# Reading a nanobody interface with shikimate kinase

The target, bacterial shikimate kinase: MHDLSPSLKNKSIFLTGFMGTGKSTIGLALAQKLNRPFIDMDAVLEKKLKSKIATIFKKKGEAFFRDEETKLLLNLVNNAPAVISTGGGIVLRAQNRALLKRGLWINLNTSSAIIEKRIEQEHTRPLLPKTKRRQVIETLLNSRRPFYALAPFQINTDSLAVDAIIHPILRVLKCHKSK

The starting binder, a nanobody: QVQLQESGGGLVQAGGSLRLSCAASGSISSTYIMGWYRQAPGKEREFVAGIVWNGKAFYADSVKGRFTISRDNAKNTVYLQMNSLKPEDTAVYYCAVASNLAWLTGDIDDDGGLYWGQGTQVTVSS

Computed backbone of the complex, before any changes:
């Protein structure tokens, strides 16, 4: 078990980033190293709402989903410390960014080429033609980049080894000074 | 409940132009991708063009340089300007709208995450 700085013992760790940046894989491994629960917010919301997120957008609208996402985030900030994988759009709301800052906010970034490869491996029925996926990923990622950049901690996940990604995160956690 | 209504189809001679419109009734998020598909008789539905909320457009190779997609976010409307039309462009054209998540992953329930229009016929005579 890696030692946390005293200022972090009561704070959750929030992982942000676009889809395909490895939030759940890295988050689970990090939670295991820290002996903390792992929570995937998108999975919690899909289970609560009994539907896939894209279908929730169609049936209930994006604003409804964002309200549920904010309510869950507020609950998690006030609960026992965990490692939390967040949805790719959580950073779009200023209220959510303020809640993320109450914990340890780490953004995972990955090149659009690697994101495309990971999405293809995890999802077999994308609606976009294969030849257009990277361009769309780049466009969407660039539109969200100003918000992801607001996270105090930035970790690149282009690397091939989970341990190599987690090592810099653990270093940050040992040295972090809370305000 | 969102409904999509296409308009602007019709009969045109080769080399001519048409402009398709697709108006969405109801609330469409600015993060939705809007696009056009087409289906010729006896063929599968194929992608034509799409546009992200910030105006970035992408096209099938067969229409690039001839077709232009645009969107008016205030009106929840997407347009397809079709120039230099060819007989092989003859098809029913369908408007499609969905979240970026639906477009990139296809991770949707059986009742879908994608809105489809009823289609508008475009016929290009030689």
């Amino acid at each position: 078990m890696h030692d946390l700085s005293p200022s972090l013992k009561n704070k959750s760790i929030f992982l942000t980033g676009f889809m395909g940046t490895g939030k759940s894989t890295i988050g689970l491994a990090l939670a295991q190293k820290l002996n903390r629960p792992f929570i995937d917010m998108d999975a919690v919301l899909e289970k609560k709402l009994k539907s896939k997120i894209a279908t929730i957008f169609k049936k209930k609208g994006e604003a409804f989903f964002r309200d549920e996402e904010t309510k869950l985030l507020l609950n998690l900030v006030n609960n026992a410390p965990a490692v939390i994988s967040t949805g790719g759009g959580i950073v779009l709301r200023a209220q959510n960014r303020a809640l993320l800052k109450r914990g340890l906010w780490i953004n995972l970034n990955t090149s659009s080429a690697i994101i495309e490869k990971r999405i293809e491996q995890e999802h077999t029925r994308p609606l976009l033609p294969k030849t257009k996926r990277r361009q769309v990923i780049e466009t969407l990622l660039n539109s969200r980049r100003p918000f992801y950049a607001l996270a105090p901690f930035q970790i690149n996940t282009d690397s091939l080894a989970v341990d190599a990604i987690i090592h810099p995160i653990l270093r940050v956690l040992k040295c972090h000074k809370s305000k | 409940q969102v409904q999509l209504q296409e308009s602007g189809g019709g009969l045109v001679q080769a080399g001519g132009s048409l402009r398709l419109s697709c108006a969405a009734s109801g609330s469409i998020s600015s993060t939705y991708i809007m696009g056009w598909y087409r289906q010729a008789p006896g063929k599968e539905r194929e992608f034509v063009a799409g546009i992200v909320w910030n105006g970035k457009a992408f096209y099938a190779d067969s229409v690039k340089g001839r077709f232009t997609i645009s969107r008016d976010n205030a009106k929840n409307t997407v347009y397809l300007q079709m120039n230099s039309l060819k007989p092989e462009d003859t098809a029913v054209y369908y408007c499609a709208v969905a979240s970026n998540l639906a477009w990139l992953t296809g991770d949707i329930d059986d009742d879908g995450g994608l809105y489809w229009g009823q289609g508008t016929q475009v016929t290009v005579s030689s």

The nanobody's CDR3 loop reaches the target's hydrophobic Phe18, Met19, Leu127 and Leu128, and a lysine-rich stretch from Lys52 to Lys59. CDR1 meets target Phe57 and Glu62, while CDR2 lies against the helix bearing Lys132 and Thr139. Numbering is sequential along each chain, not an antibody scheme.

All structures and binding changes here are computed predictions, not experimental observations. Each trial edits the binder and is compared with the best design so far; only gains are carried forward.

## 1. Ser29Arg

In CDR1, Ser29 hydrogen-bonds to target Glu62. What happens with a long, positive side chain here?

Prediction: A large loss, with no reliable binding pose. Arginine could pair with glutamate in principle, but may fit poorly in this arrangement of the loop.

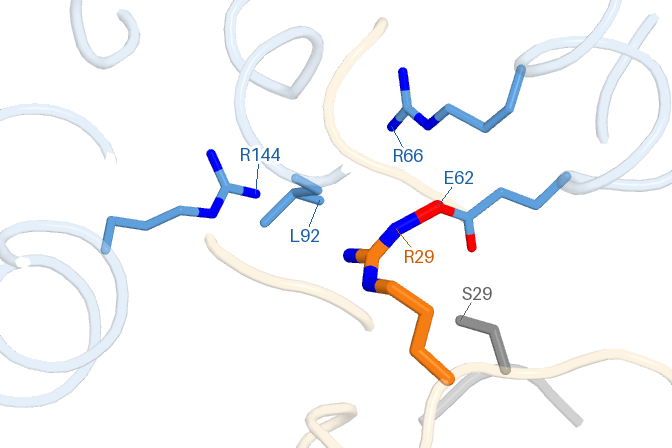
Ser29Arg near target Glu62, Arg66, Leu92 and Arg144, with the old side chain gray, the new one orange and target residues blue. In every panel, a dashed line is a polar contact in that particular model; a bond that most other predictions lack is treated as absent in the text.

## 2. Gly113Leu

Gly113 in CDR3 only grazes target Ala54, Thr55 and Lys58. How does leucine fare in its place?

Prediction: It underperforms badly in silico, and the complex becomes uncertain. The loop may need glycine's small size or backbone freedom.

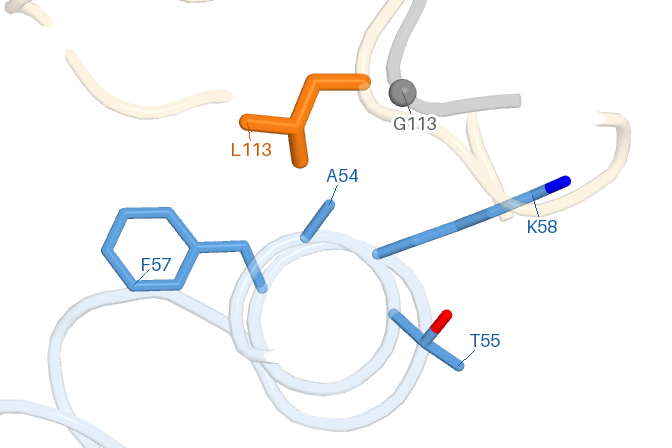
Gly113Leu with target Ala54, Thr55, Phe57 and Lys58.

## 3. Leu104Thr

CDR3's Leu104 rests against target Phe18, Met19, Val136 and Ile137. What does a smaller, polar residue do?

Prediction: The variant is predicted to bind far worse and has no dependable placement. Threonine probably fills this greasy pocket less well.

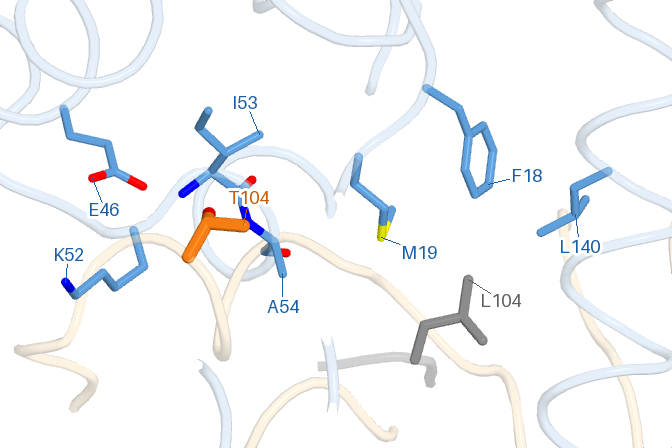
Leu104Thr, overlaid on the earlier pose, with target Phe18, Met19 and Leu140 among the residues drawn.

## 4. Tyr59Arg + Asn100Asp + Leu104Tyr

The backbone of CDR2's Tyr59 bonds to target Lys132, CDR3's Asn100 touches target Leu140, and Leu104 occupies the hydrophobic pocket. What follows from changing all three?

Prediction: A large loss, leaving the pose unresolved. Tyrosine may crowd the pocket, but the edits cannot be judged separately.

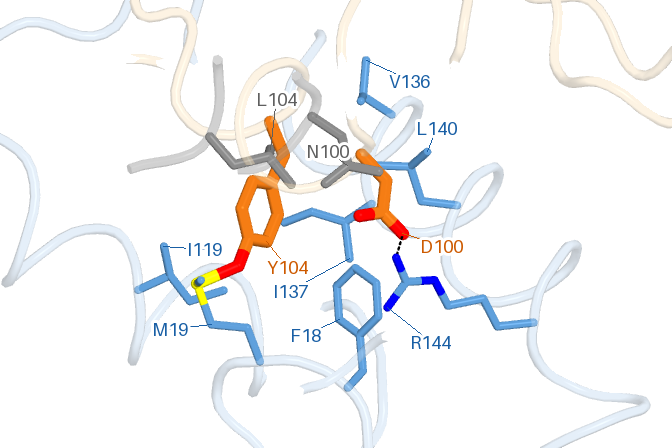
Leu104Tyr + Asn100Asp near target Phe18, Met19, Leu140 and Arg144.

## 5. Ser99Ala

Ser99 in CDR3 lies against target Phe57. What is the effect of removing its hydroxyl?

Prediction: Binding is predicted to be much worse, without a convincing pose. The contacts do not explain this, though the hydroxyl might support the loop's shape.

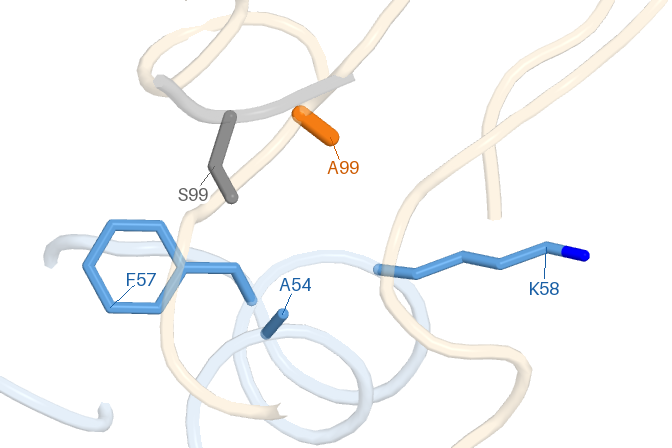
Ser99Ala, overlaid on the earlier pose, with target Ala54, Phe57 and Lys58.

## 6. Ala102Gly

CDR3's Ala102 brushes target Ala54 and Leu127. How does the loop respond to losing a methyl group?

Prediction: The design strongly underperforms in silico and cannot be placed with confidence. Glycine may loosen the segment presenting binder Leu101, Trp103 and Leu104.

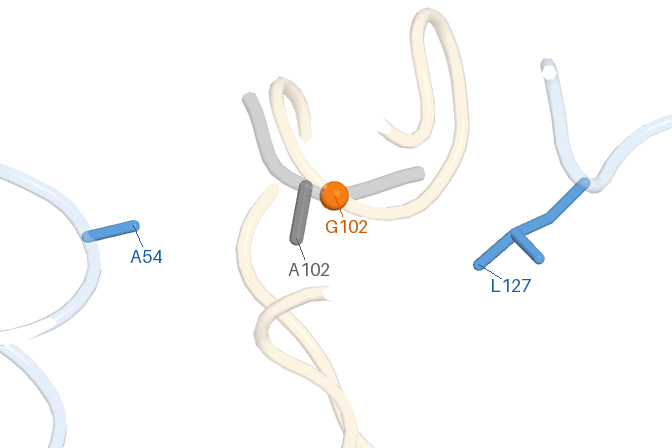
Ala102Gly with target Ala54 and Leu127.

## 7. Lys56Thr + Ile108Gln + Asp111Tyr

CDR2's Lys56 leans on target Thr139. In CDR3, Ile108 skims target Lys52, Ala54 and Thr55, while Asp111 makes a backbone bond to target Lys58 and a salt bridge with Lys59. How do these replacements fare together?

Prediction: Another large loss, with no trustworthy pose. Removing a negative charge beside the lysines may contribute, though no edit is isolated.

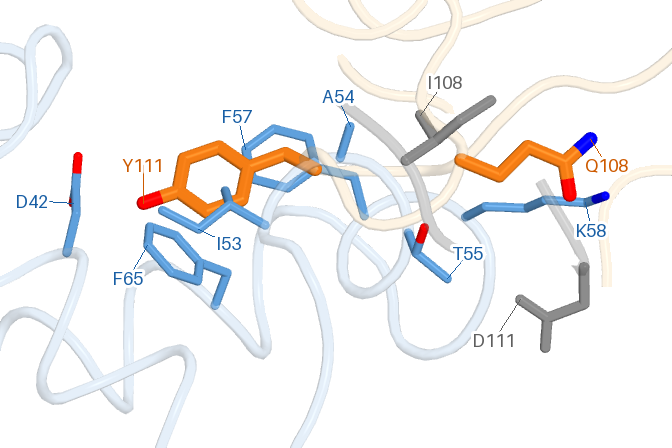
Asp111Tyr + Ile108Gln, overlaid on the earlier pose, near target Ala54, Thr55 and Lys58.

## 8. Phe58Tyr

Phe58 in CDR2 nestles against target Leu128, Lys132 and Val136. What does an added hydroxyl do?

Prediction: The variant is predicted to bind far worse, its orientation uncertain. Burying a polar group among these largely nonpolar contacts may be costly.

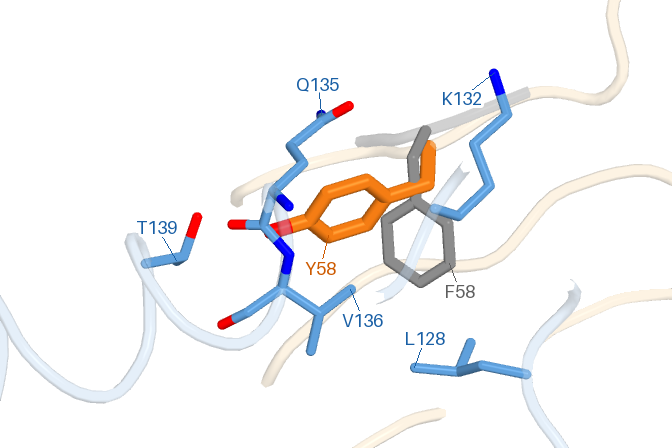
Phe58Tyr, overlaid on the earlier pose, near target Leu128, Lys132 and Val136.

## 9. Ser29Ala

Return to CDR1's Ser29 and its hydrogen bond to target Glu62. How does alanine compare?

Prediction: A large loss, and no settled pose. Both a larger and a smaller replacement underperform, suggesting that the starting design relies on serine's hydrogen bond.

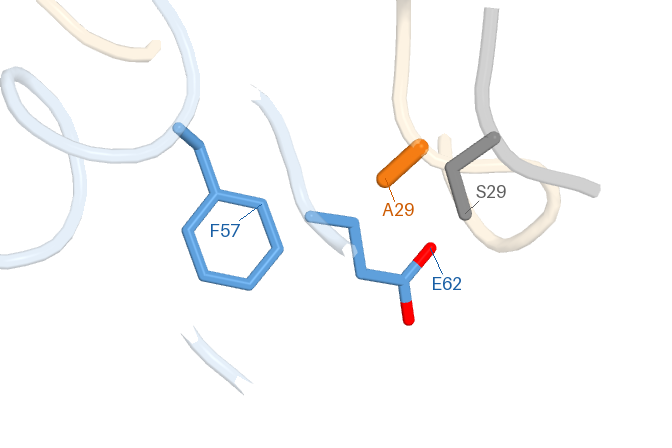
Ser29Ala with target Phe57 and Glu62.

## 10. Asp109Ser + Gly113Glu + Leu114Trp

In CDR3, Asp109 hydrogen-bonds to target Ser51, Lys52 and Thr55, and Gly113 lightly touches the same stretch. Leu114 contacts target Leu127 and bonds through its backbone to Lys58. What comes of editing them together?

Prediction: The combination underperforms in silico, with its pose in doubt. Lost hydrogen bonds or added bulk could each be responsible.

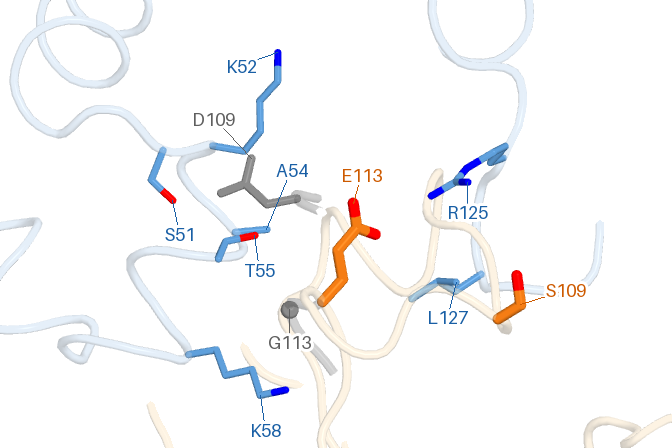
Asp109Ser + Gly113Glu, overlaid on the earlier pose, near target Ser51, Lys52, Thr55 and Lys58.

## 11. Ala98Gly

Ala98, at the base of CDR3, makes no lasting contact with the target. What does glycine change?

Prediction: A gain, making this the best design so far. Gly98 also stays clear of the target, so the effect is probably indirect, perhaps letting the loop resettle. Binder Glu44 gains a salt bridge with target Arg125, and binder Thr105 and Asp107 gain hydrogen bonds to target His123 and Arg125, respectively. Some contacts elsewhere disappear.

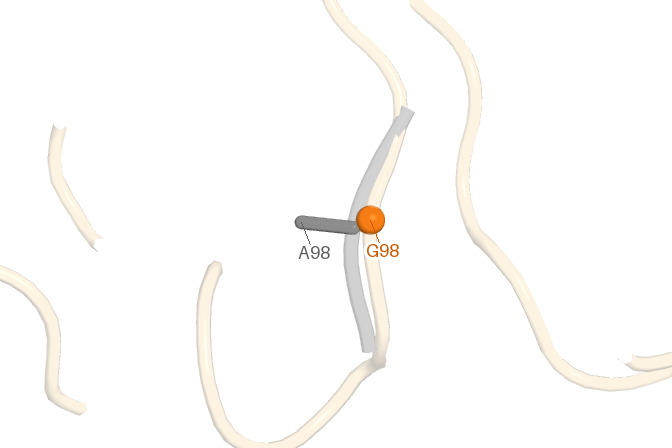
Ala98Gly, with no target residue close enough to draw.

## 12. Asn100Glu + Ile108Gly + Tyr115Gly

In CDR3, Asn100 touches target Leu140, Ile108 now lies against target Arg125 and Leu127, and Tyr115 rests on target Lys58 and bonds to its backbone. What results from adding a charge and removing two large side chains?

Prediction: The variant outperforms in silico, and all three edits are kept. Glu100 retains the Leu140 contact and forms a salt bridge with target Arg144. The glycines make only glancing contact, and the new bonds noted in trial 11 vanish, but binder Gln1 and Val2 gain backbone bonds to target Lys59 and Lys58. Charge pairing and freed space may both help; no single edit can take the credit.

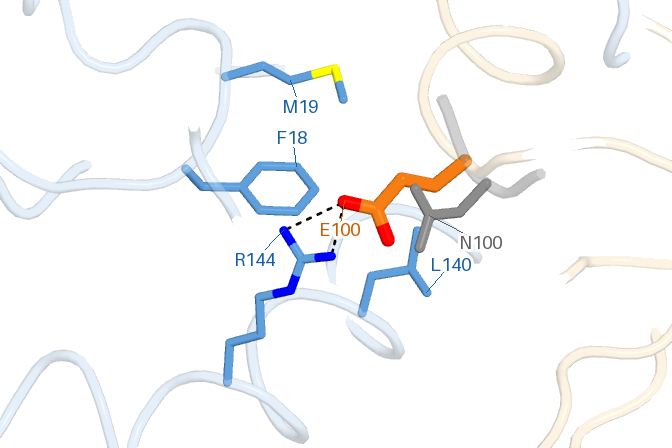
Asn100Glu with target Phe18, Met19, Leu140 and Arg144.

## 13. Leu114Val

CDR3's Leu114 still touches target Leu127 and bonds through its backbone to Lys58. How does a shorter hydrophobic residue perform?

Prediction: It is predicted to bind better and is carried forward. Val114 preserves both interactions, while binder Tyr37 and Trp103 gain packing against Leu127, and binder Trp53 shifts from target Leu140 to Ser143. The smaller side chain may let its neighbours close in around Leu127.

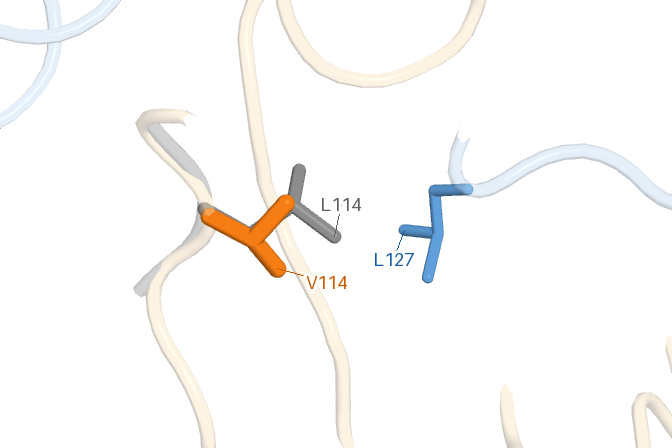
Leu114Val with target Leu127.

## 14. Asp107Met

Asp107 in CDR3 forms a salt bridge with target Lys52 and touches His123, but sits near the like-charged Glu46. What happens when it becomes neutral?

Prediction: A large loss. Met107 holds no steady contact, and the backbone bonds from binder Gln1 and Val2 disappear. The attraction to Lys52 probably outweighs any repulsion from Glu46.

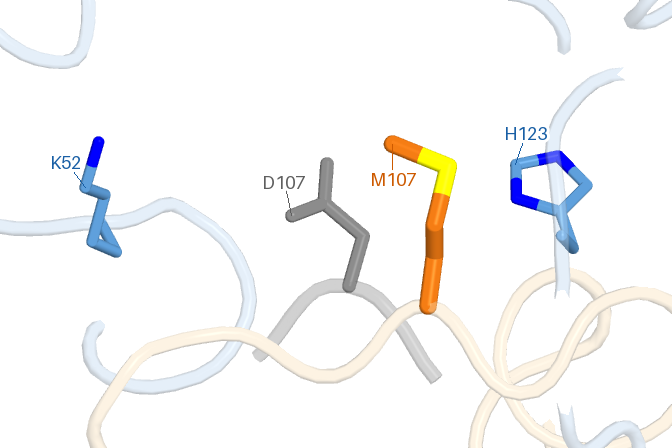
Asp107Met with target Lys52 and His123.

## 15. Ser29Arg + Trp53Arg + Lys56Tyr

CDR1's Ser29 bonds to target Glu62, while CDR2's Trp53 and Lys56 touch target Ser143 and Thr139. What does this combination do?

Prediction: Essentially no change, so it is not kept. Arg29 moves against target Lys59 and Lys60, Arg53 forms a salt bridge with Glu62, and Tyr56 hydrogen-bonds to target Gln135. The bonds from binder Gln1 and Val2 are lost. Ser29Arg, so costly in trial 1, is tolerated here, perhaps because Arg53 takes over Glu62 or because the retained edits alter the fit.

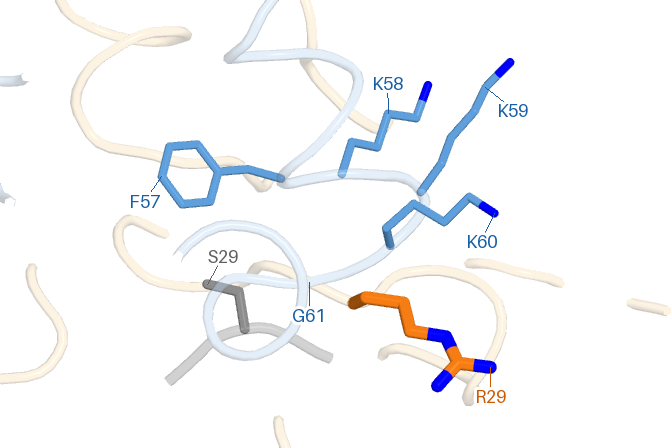
Ser29Arg, with the old binder overlaid on the new pose, near target Lys58, Lys59 and Lys60.

## 16. Trp53Arg

CDR2's Trp53 lies against target Ser143. What does arginine do here on its own?

Prediction: The design performs about the same in silico, and the edit is dropped. Arg53 finds no stable partner, suggesting that the tryptophan contact contributes little and that the Glu62 salt bridge depended on the accompanying edits.

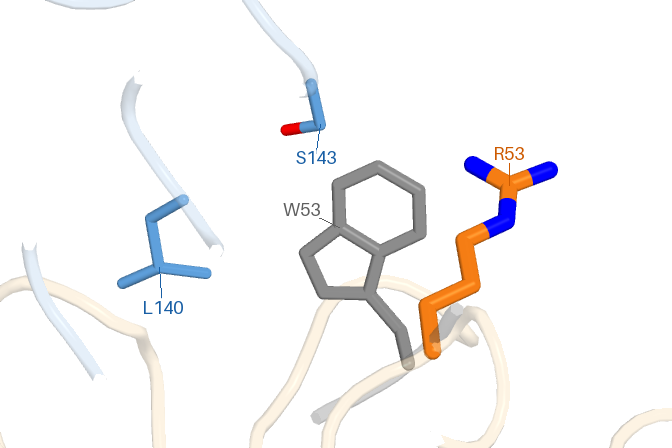
Trp53Arg with target Leu140 and Ser143.

## What this target wants

The best design overall comes from trial 13: QVQLQESGGGLVQAGGSLRLSCAASGSISSTYIMGWYRQAPGKEREFVAGIVWNGKAFYADSVKGRFTISRDNAKNTVYLQMNSLKPEDTAVYYCAVGSELAWLTGDGDDDGGVGWGQGTQVTVSS

It carries Ala98Gly + Asn100Glu + Ile108Gly + Leu114Val + Tyr115Gly and is predicted to bind far better than the start, with a confidently modelled interface.

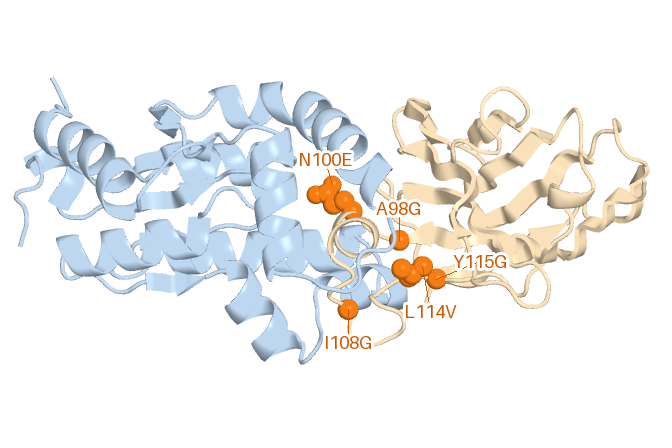
The final complex, with the target pale blue, the binder pale orange and the changed side chains as orange spheres.

The predictions favor well-fitted hydrophobic side chains at the centre: binder Leu104 against target Phe18 and Met19, Phe58 against target Leu128 and Val136, and Trp103 and Val114 around target Leu127. Around these, they favor acidic residues facing the target's positive charges, with Asp107 at Lys52 and, less certainly, Glu100 at Arg144. Target Glu62 appears to want a polar partner, supplied here by binder Ser29 and its CDR1 neighbours.

Small residues are favored in CDR3, but position matters: glycine at 98 and 113, serine at 99 and alanine at 102. The predictions argue against polar replacements at binder positions 58 and 104, bulk at 113 and removing the charge at 107.